Side-chain replacements in a minibinder against a GIY-YIG domain-containing protein

The target was a GIY-YIG domain-containing protein from Alphaproteobacteria, with the sequence: MAHDNSRTYFVYILASKPRGTLYVGVTNSILTRIEQHRAGIGSAFTKRYGVHTLVWLELHSAITLAIQREKTIKHYTRDWKINLIERENPHWLDLYPTLPGAAPTPPDPTR

The starting binder had the sequence: DNKLLKEFRKEFKKLEKKVKKEAGENLKEMKKQFKNLRKMLFDEKDRKKMKKIYKEYRSRGVSAKTLVRFFWTWARILN

The predicted pose of the binder on its target:
Amino acid sequence: MAHDNSRTYFVYILASKPRGTLYVGVTNSILTRIEQHRAGIGSAFTKRYGVHTLVWLELHSAITLAIQREKTIKHYTRDWKINLIERENPHWLDLYPTLPGAAPTPPDPTR
Amino acid sequence: DNKLLKEFRKEFKKLEKKVKKEAGENLKEMKKQFKNLRKMLFDEKDRKKMKKIYKEYRSRGVSAKTLVRFFWTWARILN
């Protein structure tokens, strides 16, 4: 089996609004996963509580480190999660538009 | 802006060190991804887009660390 399958793992945080309801996740397919959440098919929790805004992201090159980091962040107090986000994104800006291929169309200089 | 480029390079080096320390068996693939990101910085079209996003989000308070992570994602997804 080819081993060149990409091995980047993403720990991310979604929010319903600034200082709103938070969701911590881990994925190896960040664009697809975020788009699922935004479409209401990512999880029952994020659909029910409108938790769709990507506000924080971290990369890991080893799955065990990513899973451990996600577990660690999930167990942070709410204040620690908020502090983690605000330290780097103080105005809770949606980071989804910075992902390549984010809707609408990816950049094509000839179009 | 020379200041924004210096800031970006500083945070990029930090991320590169972290990823290389974590990579283990994936070091070759991680080096390829760093090379691709550097290549994007030499492509005027990609550089202009990255610079525009970087400036906009930095001006609205998003950290350089966060934006470098997102641009790493660009290299990963596009290549």

All structures and outcomes described here were computed, and none was tested experimentally.

The first mutant changed binder arginine 60 to phenylalanine and arginine 69 to histidine, and its predicted interface was worse than that of the parent sequence, meaning the best design so far. Arg60 had rested on target Leu93, while Arg69 had formed salt bridges with target Glu58 and Glu88. The mutant could not be placed reliably, and neither replacement could be blamed alone.

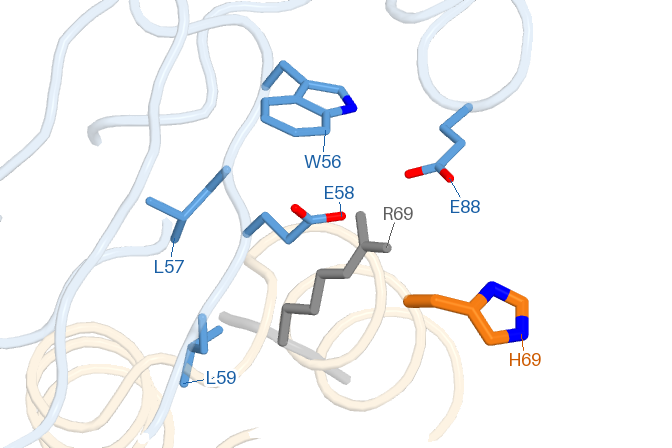
Arginine 69 to histidine, overlaid on the parent pose, with the old side chain gray, the new one orange and target residues, including Glu58 and Glu88, blue. Only one of the repeated predictions is pictured each time, with dashes for its possible hydrogen bonds; the text counts only contacts that most of the models share.

The phenylalanine 70 to lysine form of the binder was predicted to grip the target less tightly. Phe70, in the fourth helix, had lain against target Leu54, Leu57, Leu95, Thr98 and Leu99. No dependable pose emerged for lysine, but a charge would probably be costly to bury among these leucines.

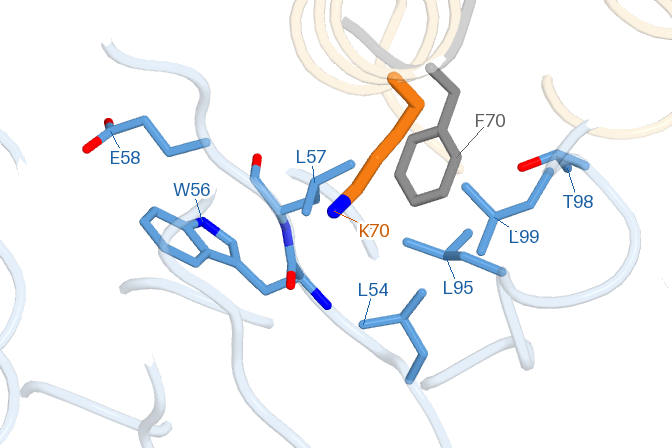
Phenylalanine 70 to lysine, overlaid on the parent pose, near target Leu57, Leu95 and Thr98.

Introduced into the parent sequence, valine 62 to tryptophan impaired predicted binding. Val62, in the loop before the fourth helix, had touched target Leu93 and Leu95. The much larger ring may not have fitted there, although its position remained uncertain.

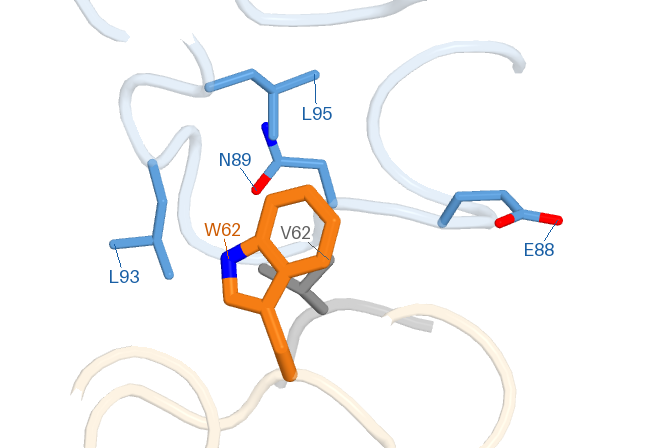
Valine 62 to tryptophan, beside target Leu93 and Leu95.

Changing arginine 60 to leucine together with arginine 76 to glycine loosened the binder's modelled hold. The arginines had contacted target Leu93 and Thr8, respectively. Glycine offers no side chain for packing and can destabilize a helix, but the mutant's contacts were unresolved and the two effects could not be separated.

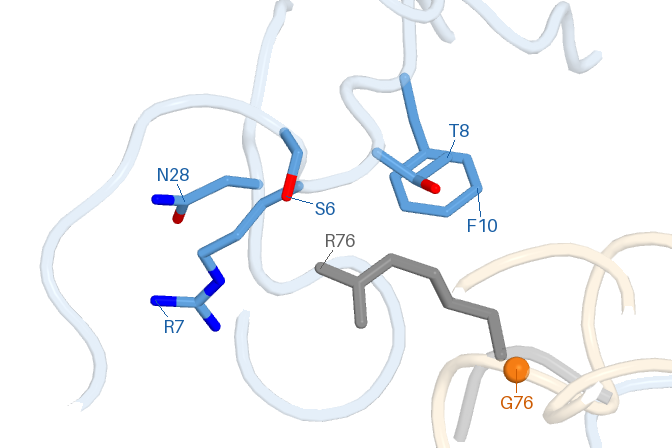
Arginine 76 to glycine, beside target Thr8 and Phe10.

Isoleucine 77 to tryptophan gave a worse predicted binder. Ile77, near the end of the fourth helix, had leaned on target Pro100. Tryptophan was perhaps too bulky for this site, though there was no trustworthy pose to confirm it.

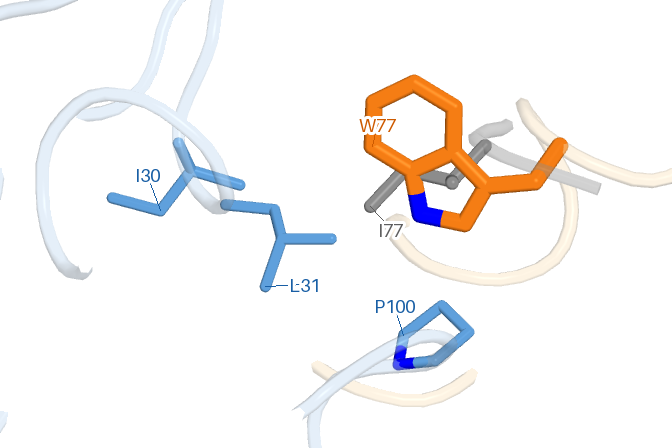
Isoleucine 77 to tryptophan, overlaid on the parent pose, near target Ile30, Leu31 and Pro100.

Carrying alanine 23 to proline and serine 63 to glutamate, the binder was expected to attach less firmly. Ala23 had only grazed target Ser61, whereas Ser63 had shared a backbone hydrogen bond with target Glu88. The mutant's placement was uncertain. Proline could have distorted the first helix, or the new glutamate could have repelled target Glu88.

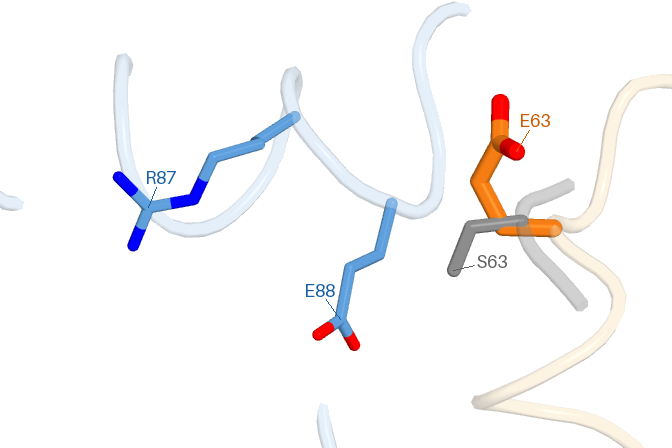
Serine 63 to glutamate, beside target Arg87 and Glu88.

With phenylalanine 70 changed to tyrosine, the computed interface was poorer than that of the parent sequence, still the starting design. No reliable contacts could be assigned. Tyrosine adds only a hydroxyl, which suggested that the target's leucine-rich patch tolerated extra polarity or length poorly.

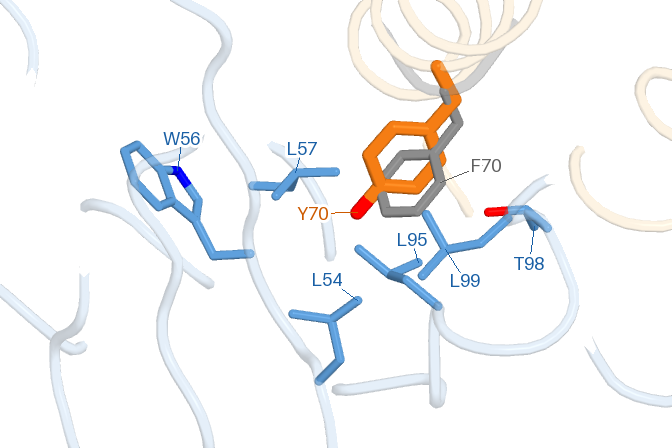
Phenylalanine 70 to tyrosine, among target Leu54, Leu57, Leu95 and Leu99.

The arginine 69 to methionine form was predicted to grip more tightly and became the parent sequence. Met69, in the fourth helix, gave up arginine's salt bridges and its hydrogen bond to the backbone of target Leu57, and lay along target Leu57, Glu58 and Leu59. Elsewhere, the first helix gained contacts with target Leu59, His60 and Ser61, and binder Glu29 no longer sat near the like charge of target Asp4. The benefit may therefore have come from a wider adjustment of the interface.

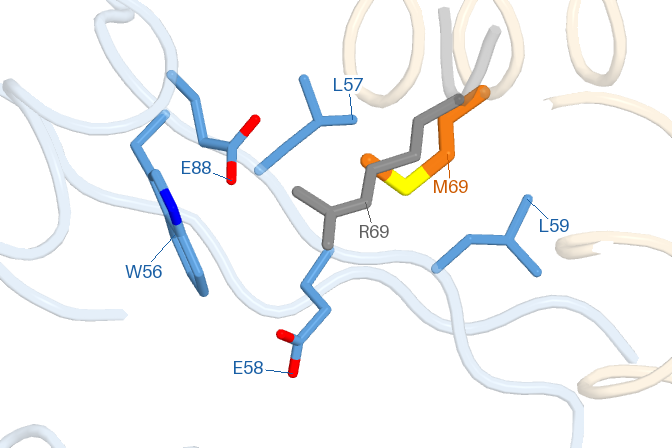
Arginine 69 to methionine, beside target Leu57, Glu58, Leu59 and Glu88.

Placed in this parent sequence, valine 19 to leucine and glutamate 56 to isoleucine strengthened predicted binding, and both were kept. Leu19, in the first helix, preserved valine's backbone hydrogen bond to target Ser61 and added packing against target Leu59, His60 and Ser61. Position 56, in the third helix, made no lasting contact with either side chain. Leucine's longer reach was the likelier cause, although this mutant did not isolate it.

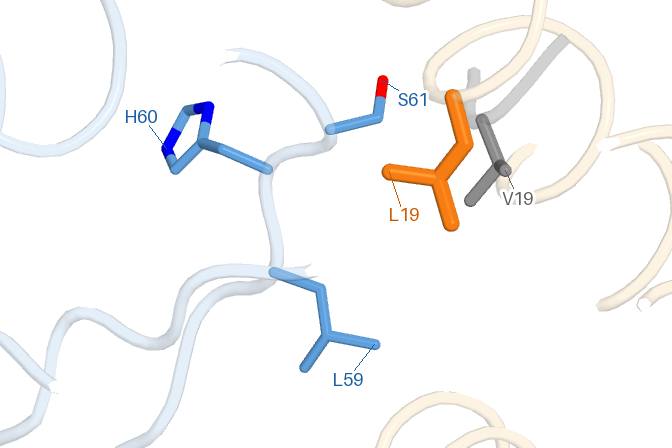
Valine 19 to leucine, beside target Leu59, His60 and Ser61.

Changing phenylalanine 70 to isoleucine tightened the modelled hold, and the replacement was carried forward. Ile70 still touched target Leu57 and Thr98 but no longer reached Leu54, Leu95 or Leu99. The reduced contact did not explain the gain; possibly a smaller nonpolar side chain let the helix settle more comfortably.

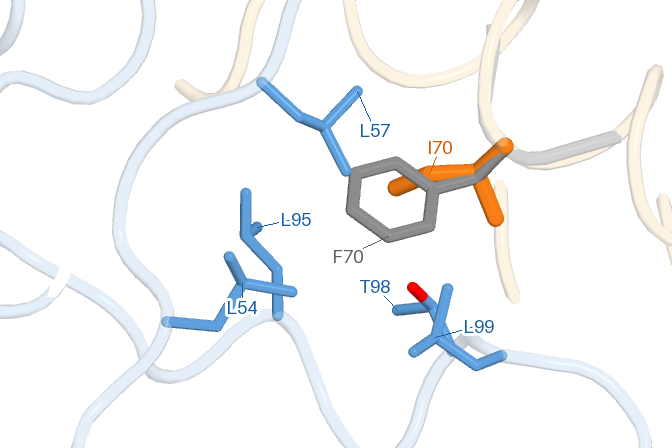
Phenylalanine 70 to isoleucine, among target Leu57, Leu95 and Thr98.

Tryptophan 74 to tyrosine left predicted binding about the same, so tryptophan stayed. Both residues hydrogen-bonded to the backbone of target Thr98 and lay against Pro100, and tyrosine also reached target Leu99. Either aromatic hydrogen-bond donor apparently suited this position in the fourth helix.

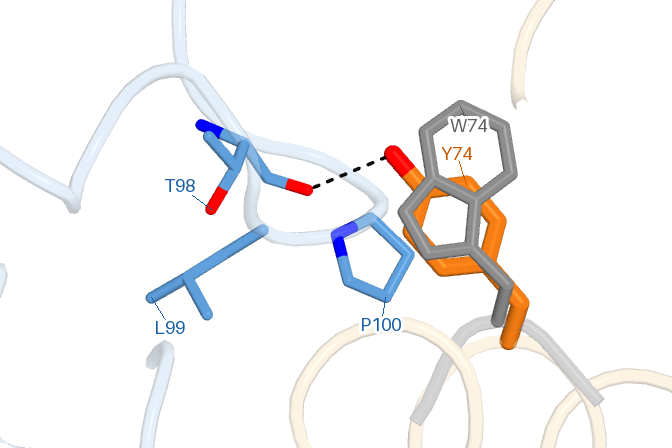
Tryptophan 74 to tyrosine, beside target Thr98, Leu99 and Pro100.

With leucine 19 changed to tyrosine, the binder was expected to attach less firmly. Tyr19 covered the same target residues but lost the backbone hydrogen bond to target Ser61, and binder Lys18 and Glu22 each lost an interaction with target His60. The larger ring may have nudged the first helix out of position.

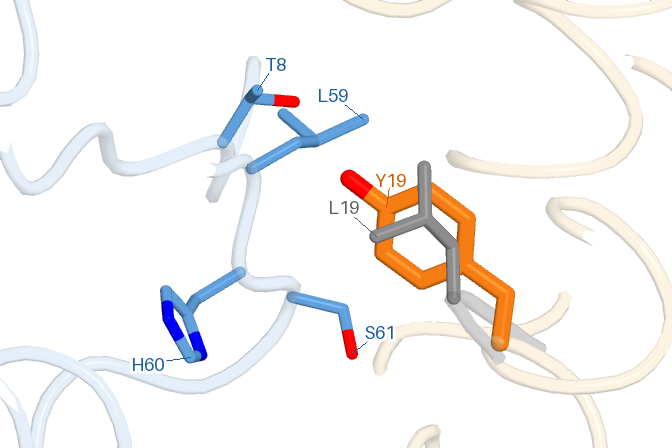
Leucine 19 to tyrosine, beside target Leu59, His60 and Ser61.

Reverting methionine 69 to arginine gave a predicted interface about equal to that of the parent sequence, which kept methionine. Arginine regained its hydrogen bond to the backbone of target Leu57 and its salt bridge with target Glu88, while binder Ser63 lost a hydrogen bond to that glutamate. Methionine's earlier advantage thus seemed to depend on the surrounding sequence.

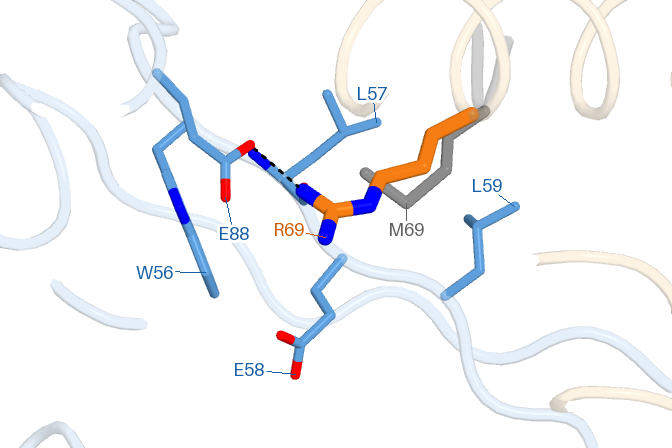
Methionine 69 to arginine, beside target Leu57, Glu58 and Glu88.

The isoleucine 56 to glutamate form was predicted to grip about as tightly, and Ile56 remained. Neither residue engaged the target consistently. This reversion supported Leu19 as the source of the earlier joint improvement.

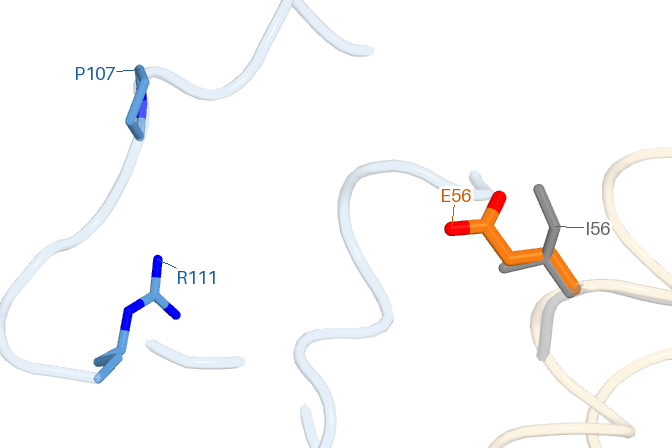
Isoleucine 56 to glutamate, shown with target Pro107 and Arg111.

Swapped into the parent sequence, tryptophan 72 to tyrosine improved computed binding and was adopted. Both rings reached from the fourth helix to target Thr8 and Leu59. Binder Leu78 gained contact with target Pro100, but other packing was lost, including that of binder Leu15 on target Leu59, so the contacts offered no clear explanation.

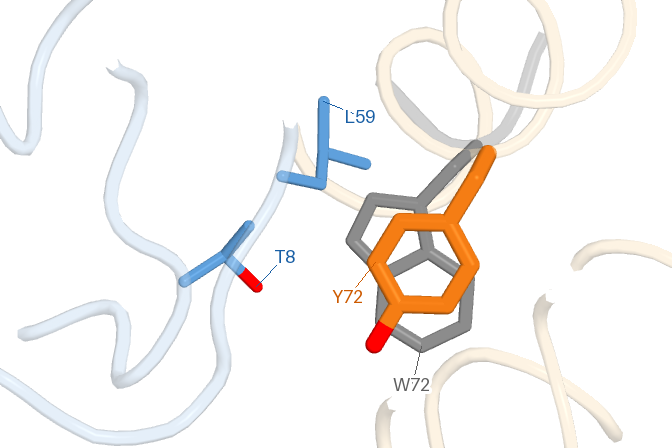
Tryptophan 72 to tyrosine, beside target Thr8 and Leu59.

Changing isoleucine 70 to glutamine and isoleucine 77 to leucine made the modelled hold far looser. Gln70 added hydrogen bonds to target Thr98 and the backbone of target Leu95. Leu77 stayed against target Pro100, although binder Leu78 lost its contact there. The new bonds may not have repaid the cost of burying a polar amide, in keeping with lysine and tyrosine at position 70, but a contribution from Leu77 could not be excluded.

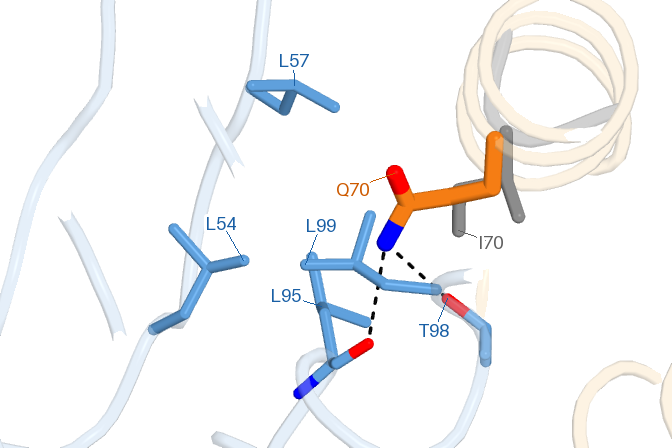
Isoleucine 70 to glutamine, among target Leu57, Leu95 and Thr98.

Isoleucine 77 to valine produced a weaker predicted binder. Valine still met target Pro100, but that proline lost contact with binder Leu78 and gained it with binder Thr73. Since tryptophan had also fared worse, the site appeared to prefer a side chain of intermediate size.

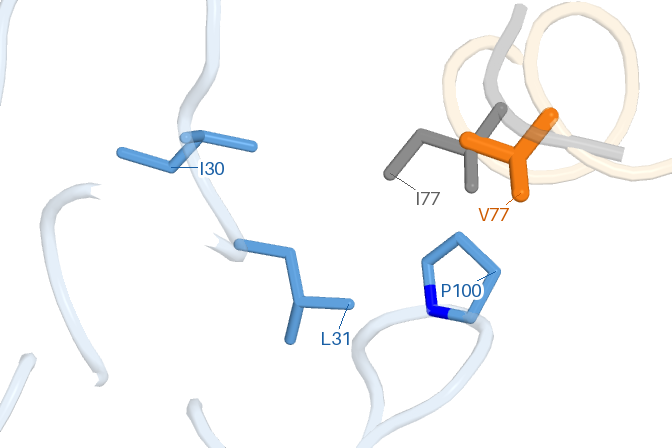
Isoleucine 77 to valine, beside target Ile30, Leu31 and Pro100.

Carrying phenylalanine 42 to lysine and arginine 76 to isoleucine, the binder was expected to attach more firmly, and both replacements entered the parent sequence. Arg76 had contacted target Ser6, Thr8, Phe10 and Asn28, whereas Ile76 touched only Thr8. Meanwhile, binder Ile70 gained packing on target Leu95, and binder Ile77 on target Leu31. Position 42, in the second helix, had no persistent target contact before or after. Closer seating of the fourth helix may have outweighed the loss of arginine's hydrogen bonds, but neither replacement was tested alone.

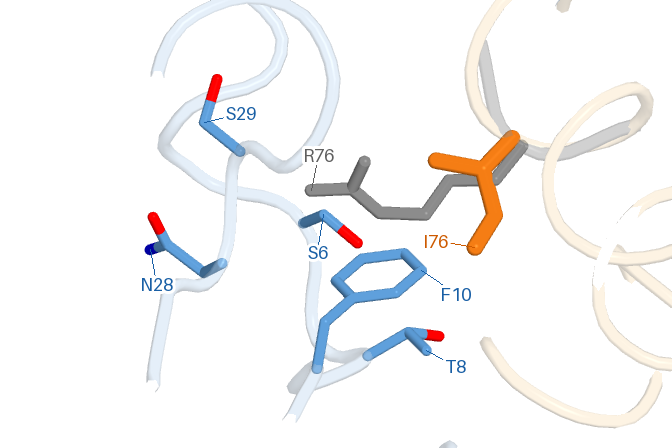
Arginine 76 to isoleucine, beside target Ser6, Thr8, Phe10 and Asn28.

For glutamate 22 to serine with asparagine 26 to glycine, the predicted interface roughly matched that of the parent sequence, which was retained. Glu22 had contacted target His60, Ser61 and Leu65, while Ser22 only hydrogen-bonded to Ser61. In the following loop, Gly26 lost asparagine's bond to the backbone of target Ser61 and merely brushed target Arg7. The lost contacts were perhaps dispensable, or offset by a regained hydrogen bond from binder Tyr57 to the backbone of target Asp94.

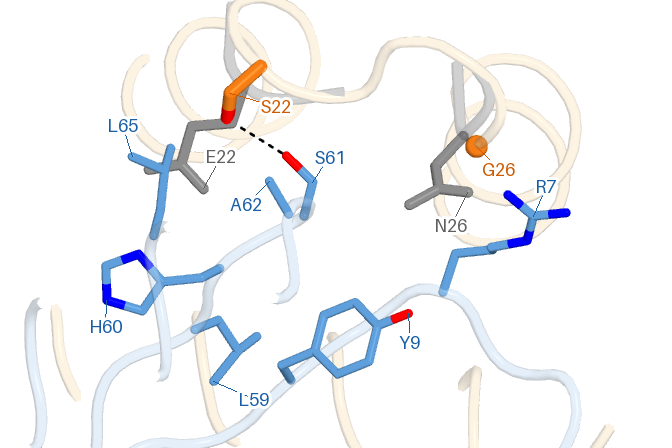
Glutamate 22 to serine and asparagine 26 to glycine, near target Arg7, His60, Ser61 and Leu65.

The best design overall carried Leu19, Lys42, Ile56, Met69, Ile70, Tyr72 and Ile76. It ranked far above the start and had a confidently predicted interface. Its sequence was: DNKLLKEFRKEFKKLEKKLKKEAGENLKEMKKQFKNLRKMLKDEKDRKKMKKIYKIYRSRGVSAKTLVMIFYTWAIILN

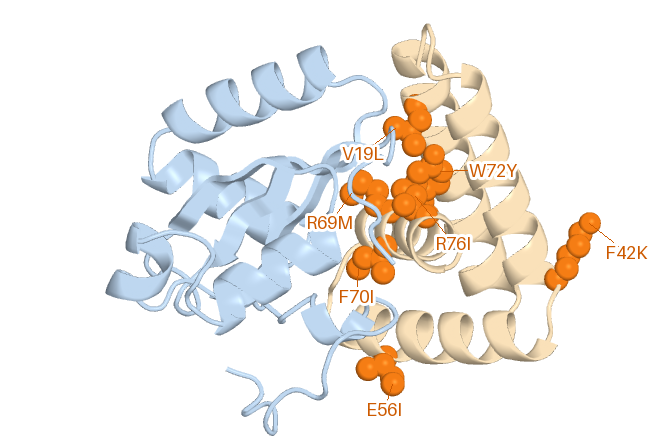
The final complex, with the target pale blue, the binder pale orange and the side chains that differ from the start as orange spheres.

Taken together, the predictions favored a largely nonpolar fourth helix as the core of the interface. Binder position 70 did best with a compact hydrophobic residue against target Leu95 and Thr98, and position 77 with isoleucine against target Leu31 and Pro100. Tyrosine was preferred to tryptophan at 72, over target Thr8 and Leu59, while either served at 74 to bond with the backbone of target Thr98. Position 69 accepted methionine or, in the later background, arginine along target Leu57 to Leu59. Ile76 was favored in combination with Lys42.

Outside that helix, the predictions favored leucine over valine or tyrosine at binder position 19, against target Leu59 to Ser61. They also favored retaining the loop in which Val62 met target Leu93 and Leu95 and Ser63 paired with target Glu88. The replacements tried at binder positions 22, 26 and 56 mattered little. The predictions argued against polar or charged groups at 70, large aromatic rings at 19, 62 and 77, and shortening Ile77 to valine.